Scientist: The target is the PqqA binding protein from Pseudomonadota: MIDMSQKPIVNRHVRLQWEPSQSSYVLLYPEGMVKLNVSASEILRECNGEHTVADICHTLQSRYPEAGSLHQDVCDFFSGAGDKGWTDFV

The starting nanobody, numbered sequentially rather than by an antibody scheme, is: QVQLQESGGGLVQPGGSLRLSCAASGFTLRSYELSWVRQAPGEGREWVSSIDGILALKYYADSVKGRFTIARDNVKNTLYLLMDSLKSDDTAVYYCARNKYTVTDTSWGQGTQVTVSS

Predicted structure:
Amino acid sequence: MIDMSQKPIVNRHVRLQWEPSQSSYVLLYPEGMVKLNVSASEILRECNGEHTVADICHTLQSRYPEAGSLHQDVCDFFSGAGDKGWTDFV
Amino acid sequence: QVQLQESGGGLVQPGGSLRLSCAASGFTLRSYELSWVRQAPGEGREWVSSIDGILALKYYADSVKGRFTIARDNVKNTLYLLMDSLKSDDTAVYYCARNKYTVTDTSWGQGTQVTVSS
């Protein structure tokens, strides 16, 4: 269960990068690359170790007011991202 | 078991309209990116439109902007593509697809044929 006060950071072994040839953000691993969809990209762009999960939810809700409540979806995202080795918490 | 089933295709005159449906089972639509992709005979698949699951953003290929509308109904667990001002170039098999975080985790439906001819 993700605590809303935790501060996610993109894992040091993974790099988030805009890739013009894919017209998307990607995650770069030593062995390859994974193309992200829009939701994953927008969340990971906020994961610098300085923002809490709650802060990220508020930022995205402000930026995308049509999205409604994001708390459950963002928490579910970080559970999955942690399992995939994409993110950690400070 | 995840399943996506398209319907609503058919034969229509140029300038006509159709509504495609994609009924989802085995998952709820809300947090998935949902897309329509089409394939004409002898061609590769062409992305048509997407709706983002978390952020609810809608995207369209330039070739369909202003003519097609993507929508979802979370109560009926169904994705729609409303197609207006149809042209012969829109003739294709239309597939719905979903992914959660990466485009490599895409699940596909079986497709529905749309034929636009005079």
């Amino acid at each position: 269960m993700i605590d809303m006060s935790q501060k996610p950071i993109v894992n040091r072994h993974v790099r988030l990068q805009w890739e013009p040839s894919q017209s998307s953000y990607v995650l770069l691993y030593p062995e390859g690359m994974v193309k992200l969809n829009v939701s994953a990209s927008e969340i990971l762009r906020e994961c610098n170790g300085e923002h809490t999960v709650a802060d990220i939810c508020h930022t995205l809700q402000s930026r995308y007011p049509e999205a409604g409540s994001l708390h459950q979806d963002v928490c579910d995202f970080f559970s999955g991202a942690g399992d995939k080795g994409w993110t950690d918490f400070v | 078991q995840v399943q996506l089933q398209e319907s609503g295709g058919g034969l229509v005159q140029p300038g006509g309209s159709l509504r495609l449906s994609c009924a989802a089972s085995g998952f709820t639509l809300r947090s998935y990116e949902l897309s329509w992709v089409r394939q004409a005979p002898g061609e590769g698949r062409e992305w048509v439109s997407s709706i983002d699951g978390i952020l609810a953003l809608k995207y369209y290929a330039d070739s369909v902007k202003g003519r097609f509308t993507i929508a979802r109904d979370n109560v009926k667990n169904t994705l729609y593509l409303l197609m207006d001002s149809l042209k012969s170039d829109d003739t294709a098999v239309y597939y719905c697809a979903r992914n959660k975080y990466t485009v490599t985790d895409t699940s596909w439906g079986q497709g529905t044929q749309v034929t636009v001819s005079s």

Colleague: Every structure and binding outcome here is computed, not measured.

Scientist: What does D52F do in the binder's CDR2?

Colleague: Predicted binding is reduced. D52 sits against the target's helical residue S39, hydrogen bonding to both its side chain and its backbone. Phenylalanine is bulkier and its ring cannot make those bonds, which may explain the loss, though the variant has no reliable modelled placement. The starting sequence remains the working design.

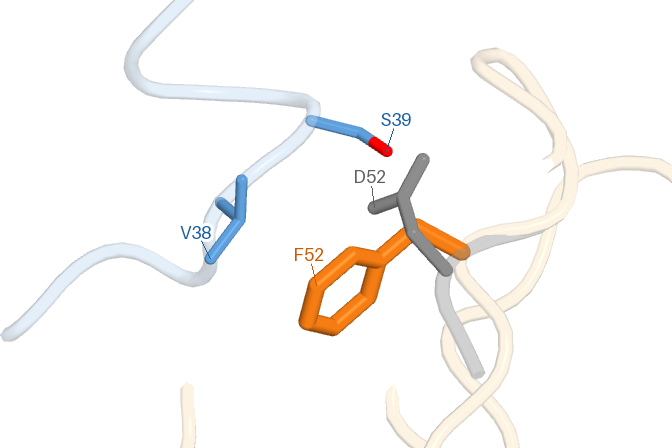
D52F is shown with the old side chain in gray, the new one in orange, and target residues V38 and S39 in blue. Here and below, any dashes link polar atoms that lie close in one sampled model; the description keeps to bonds found in a majority of the models.

Scientist: How about T102V+T104E in CDR3?

Colleague: That gives a large predicted gain and becomes the working design. V102 touches the target's V34 and W86 as threonine did, but replacing a hydroxyl with a methyl plausibly suits those nonpolar neighbours. T104 had no consistent contact, whereas the longer E104 reaches target V34 and K35 and hydrogen bonds to the K35 backbone. Binder E33 also picks up contact with target N37. Either mutation, or both, could be responsible.

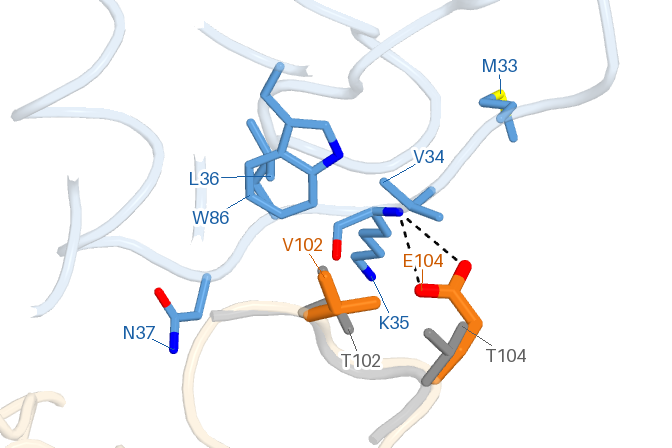
T102V+T104E is shown with target residues including V34, K35 and W86.

Scientist: And adding L55M in CDR2?

Colleague: It ranks higher, so M55 joins the working design. Both leucine and methionine rest against the target's S39, E42 and Y64. The flexible, unbranched methionine may fit that surface more comfortably, but the contacts alone don't explain the gain.

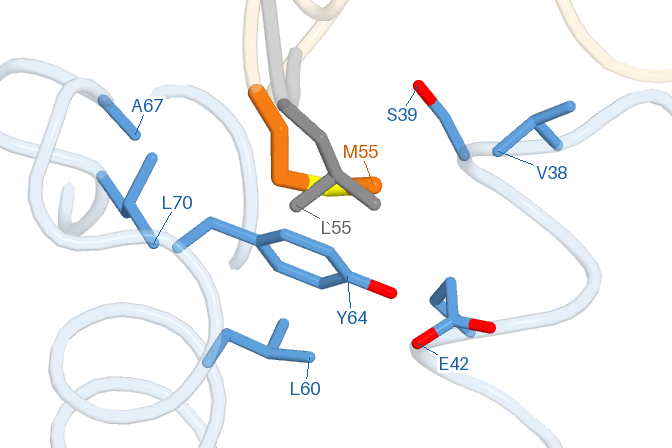
L55M is shown among target residues including S39, E42 and Y64.

Scientist: What happens with G53N+L57F in the same loop?

Colleague: Predicted binding is sharply reduced. G53 only grazes target S39, while N53 hydrogen bonds to it, and F57 keeps leucine's contact with target Y64. Nothing there accounts for the drop. The loop may need glycine's small size or backbone freedom, or the phenyl ring may fit poorly.

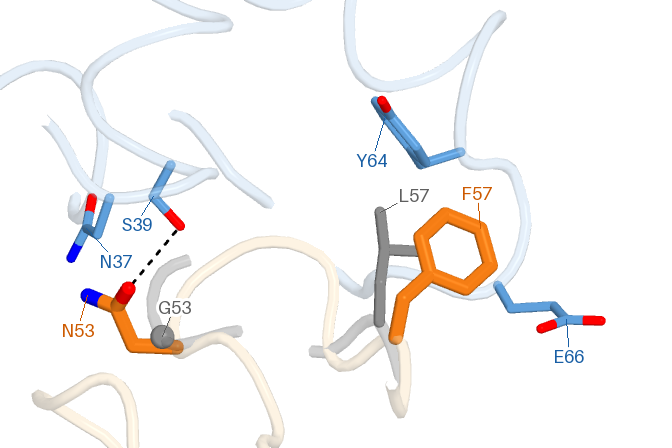
G53N+L57F is shown with target N37, S39, Y64 and E66.

Scientist: Back in CDR3, how does Y101F+V102D fare?

Colleague: It ranks far below the working design. F101 preserves tyrosine's backbone hydrogen bond with target N37 and its contacts with A40, F77 and W86. D102 still touches target V34 but loses W86. Binder E104 also loses its contact with V34 and its bond to the K35 backbone, although binder V103 gains contact with N37. A charge beside a nonpolar patch is a likely cost, but the missing tyrosine hydroxyl could matter too.

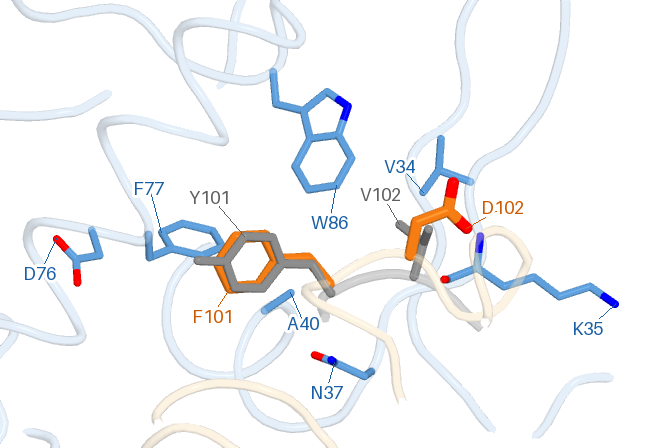
Y101F+V102D is shown with target residues including V34, N37, F77 and W86.

Scientist: What about E33Y in CDR1?

Colleague: That is expected to hurt. E33 touches target N37 and accepts a hydrogen bond from the V38 backbone. Y33 lies against both residues without that bond. In the binder's CDR2, D52 loses contact with V38, and I54 loses its backbone bond to target S39. Trading those interactions for a ring contact may be unfavorable with the rest of the sequence as it stands.

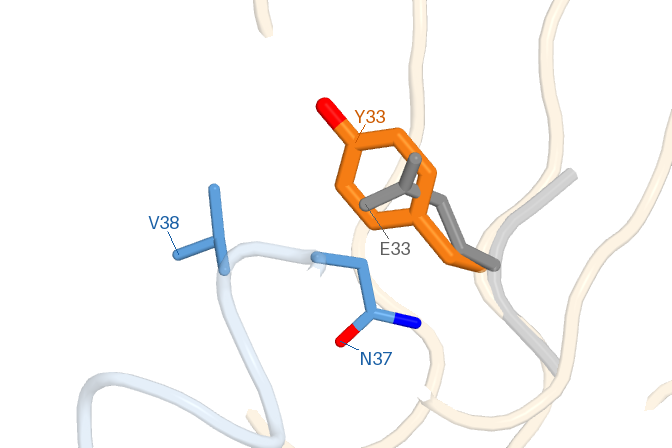
E33Y is shown beside target N37 and V38.

Scientist: And V103D+E104V in CDR3?

Colleague: The predicted loss is large. In the working design, V103 pairs backbone to backbone with K35 on a target strand, while E104 touches V34 and bonds to the K35 backbone. The variant cannot be placed with confidence. Aspartate is a poor strand former and valine lacks glutamate's hydrogen-bonding side chain, so either might undermine the pairing.

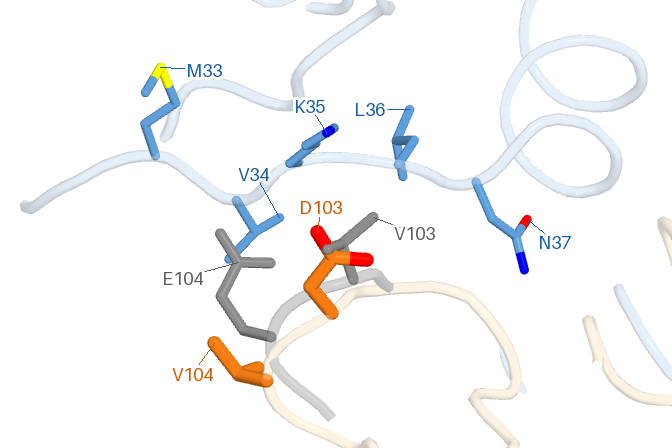
V103D+E104V is shown along target residues M33 to N37.

Scientist: Where does Y59M, in CDR2, rank?

Colleague: About level with the working design, so it isn't carried forward. Methionine takes over tyrosine's contact with target V38, though binder L57 loses contact with target Y64. This suggests that covering V38 doesn't require an aromatic ring.

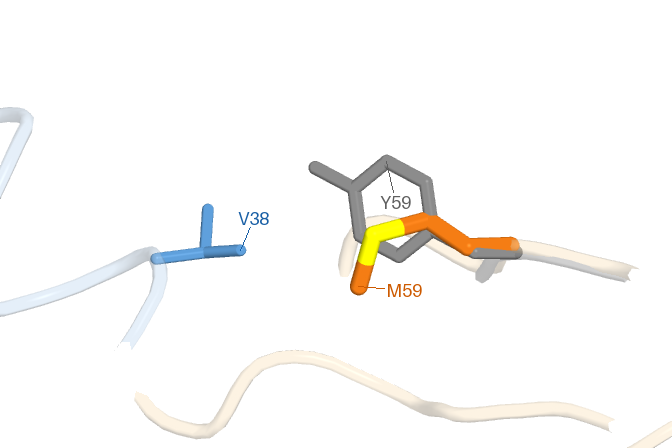
Y59M is shown next to target V38.

Scientist: What does R30K+Y101K do, across CDR1 and CDR3?

Colleague: It is predicted to diminish binding greatly. R30 forms a salt bridge with target D73, and Y101 nestles against target A40, F77 and W86. No dependable arrangement emerges for the variant. Lysine keeps the positive charge at position 30, but at 101 it would bring a charge into a hydrophobic patch. That seems the likelier problem, though the pair doesn't isolate it.

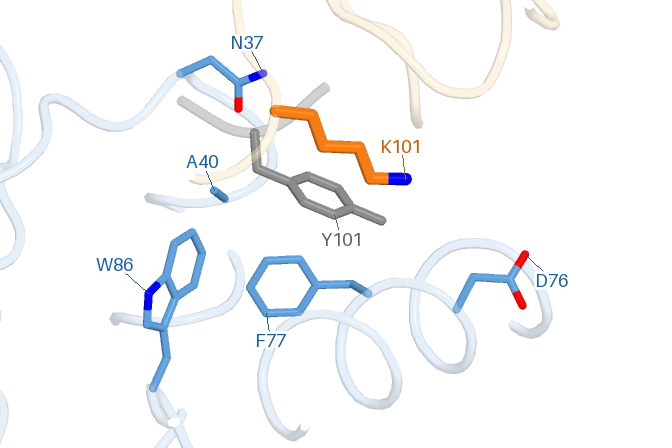
Y101K is shown near target A40, F77 and W86, with the variant laid onto the earlier design's pose.

Scientist: And Y101L on its own?

Colleague: It ranks far lower. Tyrosine's contacts with target A40, F77 and W86 give way to a complex too uncertain to interpret. Since this is a single mutation, hydrophobicity alone appears insufficient here. The two target aromatics probably favor a broad, flat ring over a short, branched chain.

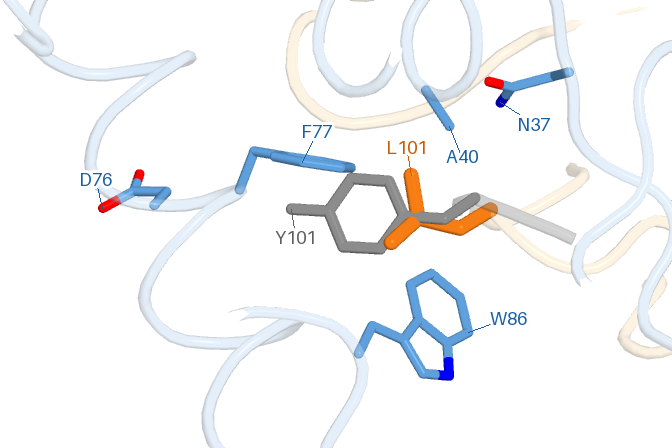
Y101L is shown with target residues including A40, F77 and W86.

Scientist: How does G53Y in CDR2 compare?

Colleague: Predicted binding falls steeply. Where glycine just brushes target S39, tyrosine presses against it, and binder D52 loses its close fit with S39 and its bond to that residue's backbone. Binder Y101 trades target A40 for K84, and binder I54 gains target I43. Bulk at 53 seems to disturb its neighbours, which would also fit the G53N+L57F result.

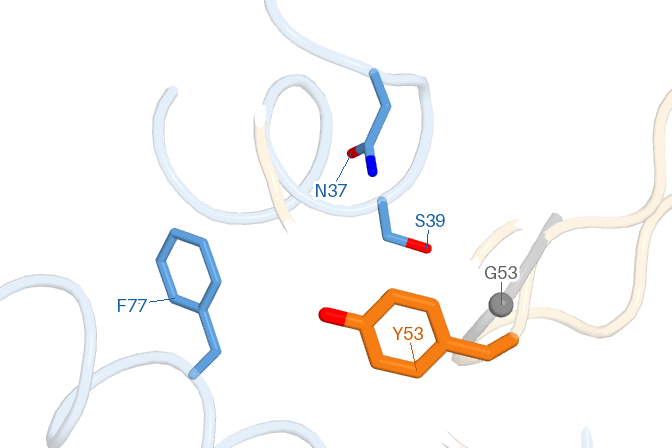
G53Y is shown with target N37, S39 and F77.

Scientist: What about R30D+V103W, in CDR1 and CDR3?

Colleague: That is a large predicted loss. The salt bridge to target D73 disappears, and D30, now carrying the same charge as D73, finds no lasting partner. W103 retains valine's backbone bond and contact with target K35, but binder E104 no longer lies snugly against K35, and binder Y101 loses target A40. Both the charge reversal and the added bulk could contribute.

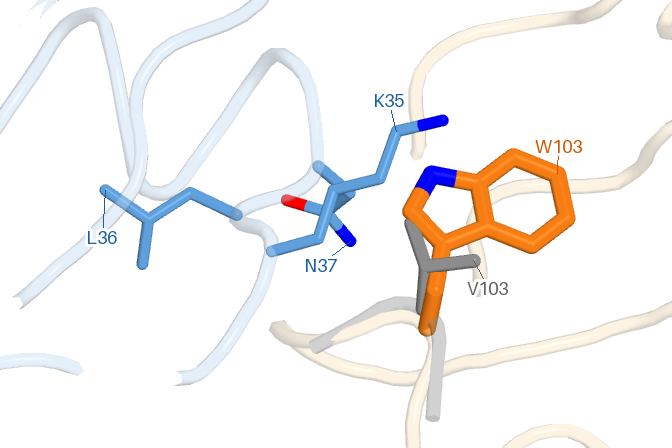
V103W is shown beside target K35, L36 and N37.

Scientist: And R30Y+N99H, in those same loops?

Colleague: The pair is expected to hurt badly. R30 supplies the salt bridge to target D73, and N99 hydrogen bonds to target N37. The variant's placement is too uncertain to assign new contacts. Tyrosine lacks the positive charge, and histidine may not reproduce asparagine's bonding geometry, but their effects can't be separated.

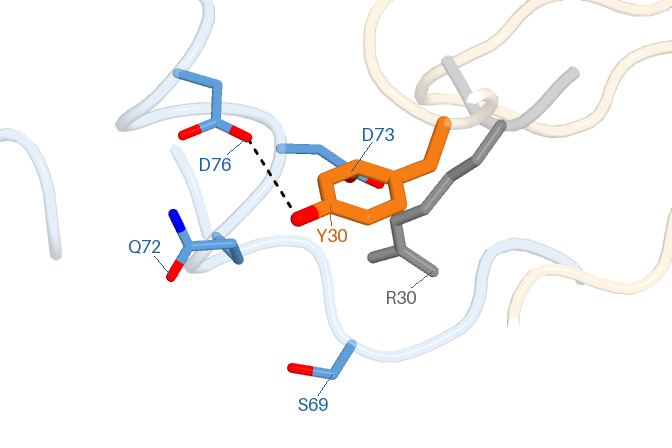
R30Y is shown with target S69, Q72, D73 and D76.

Scientist: How does L57W+Y101I, in CDR2 and CDR3, come out?

Colleague: Far below the working design. L57 normally meets target Y64 and Y101 meets target A40, F77 and W86, but the variant yields no trustworthy bound structure. Isoleucine may share leucine's shortcomings at 101, while the effect of the larger tryptophan at 57 remains unknown.

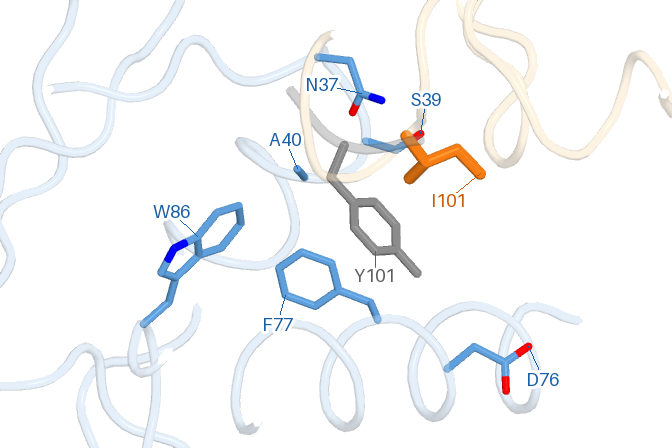
Y101I is shown among target residues including N37, A40, F77 and W86.

Scientist: What does I54M+E104T do, also in CDR2 and CDR3?

Colleague: It reduces predicted binding. M54 keeps isoleucine's contacts with target S39 and D73 and adds I43, but loses the backbone hydrogen bond to S39. Returning to T104 gives up glutamate's hold on target V34 and K35. Elsewhere, binder R30 gains a bond to the target's A67 backbone, and binder V103 touches target N37. The additions apparently don't cover the losses, and either mutation could be the cause.

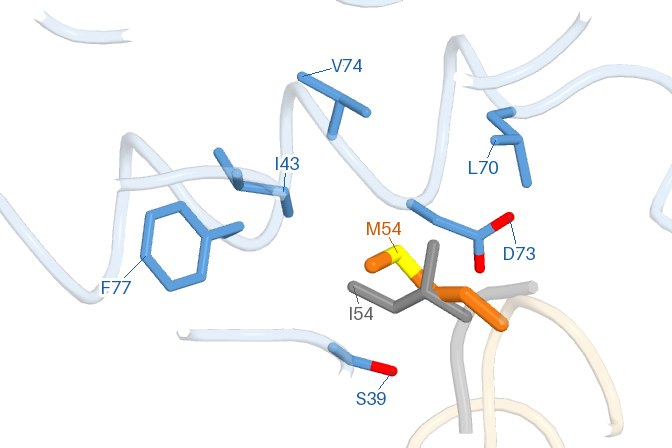
I54M is shown with target residues including S39, I43 and D73.

Scientist: And E33Y+L57S, in CDR1 and CDR2?

Colleague: Predicted binding is essentially unchanged, and the working design stays. Y33 again touches target N37 and V38 without glutamate's hydrogen bond, with the same losses at binder D52 and I54. The small S57 still meets target Y64, binder A56 gains target E66, and binder M55 loses target E42. Since E33Y alone ranks lower, L57S appears to offset its cost, though the contacts don't make clear how.

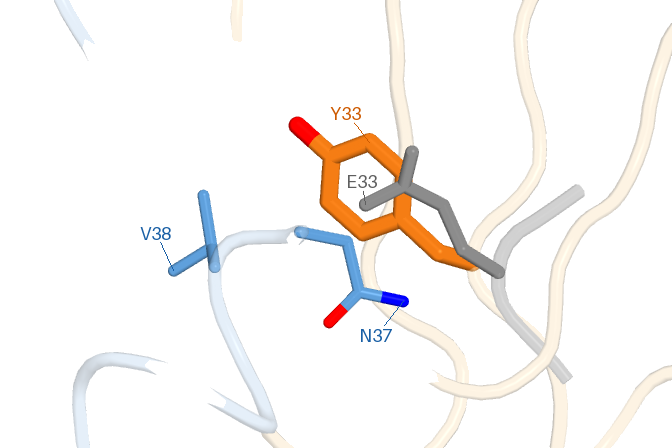
E33Y is shown with target residues N37 and V38.

Scientist: Which design ranks highest overall?

Colleague: The one carrying L55M+T102V+T104E. Its predicted binding is greatly improved over the start, and its interface is modelled with confidence: QVQLQESGGGLVQPGGSLRLSCAASGFTLRSYELSWVRQAPGEGREWVSSIDGIMALKYYADSVKGRFTIARDNVKNTLYLLMDSLKSDDTAVYYCARNKYVVEDTSWGQGTQVTVSS

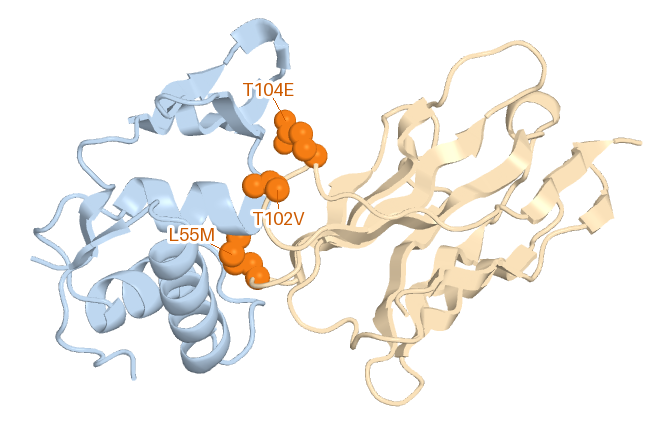
The whole final complex is shown with the target in pale blue, the binder in pale orange, and side chains that differ from the start as orange spheres.

Scientist: So what does this target want from a binder?

Colleague: The predictions favor a CDR3 that runs along target V34 to N37, with backbone hydrogen bonds from binder K100, Y101 and V103, and a further bond from N99. They favor tyrosine at 101 against target A40, F77 and W86, and a compact nonpolar V102 together with an E104 long enough to reach the target's K35 backbone.

Around target V38 and S39, they favor hydrogen bond acceptors at binder 33 and 52, glycine at 53, isoleucine at 54 and flexible methionine at 55, while binder R30 supplies a positive charge for target D73. There is some latitude, since methionine at 59 is tolerated, as is tyrosine at 33 when paired with serine at 57.

They argue against bulky rings at 52 or 53 and against replacing the ring at 101 with an aliphatic chain. More tentatively, because the evidence comes from paired mutations, they also disfavor aspartate at 102 or 103, a short side chain at 104, and losing the positive charge at 30.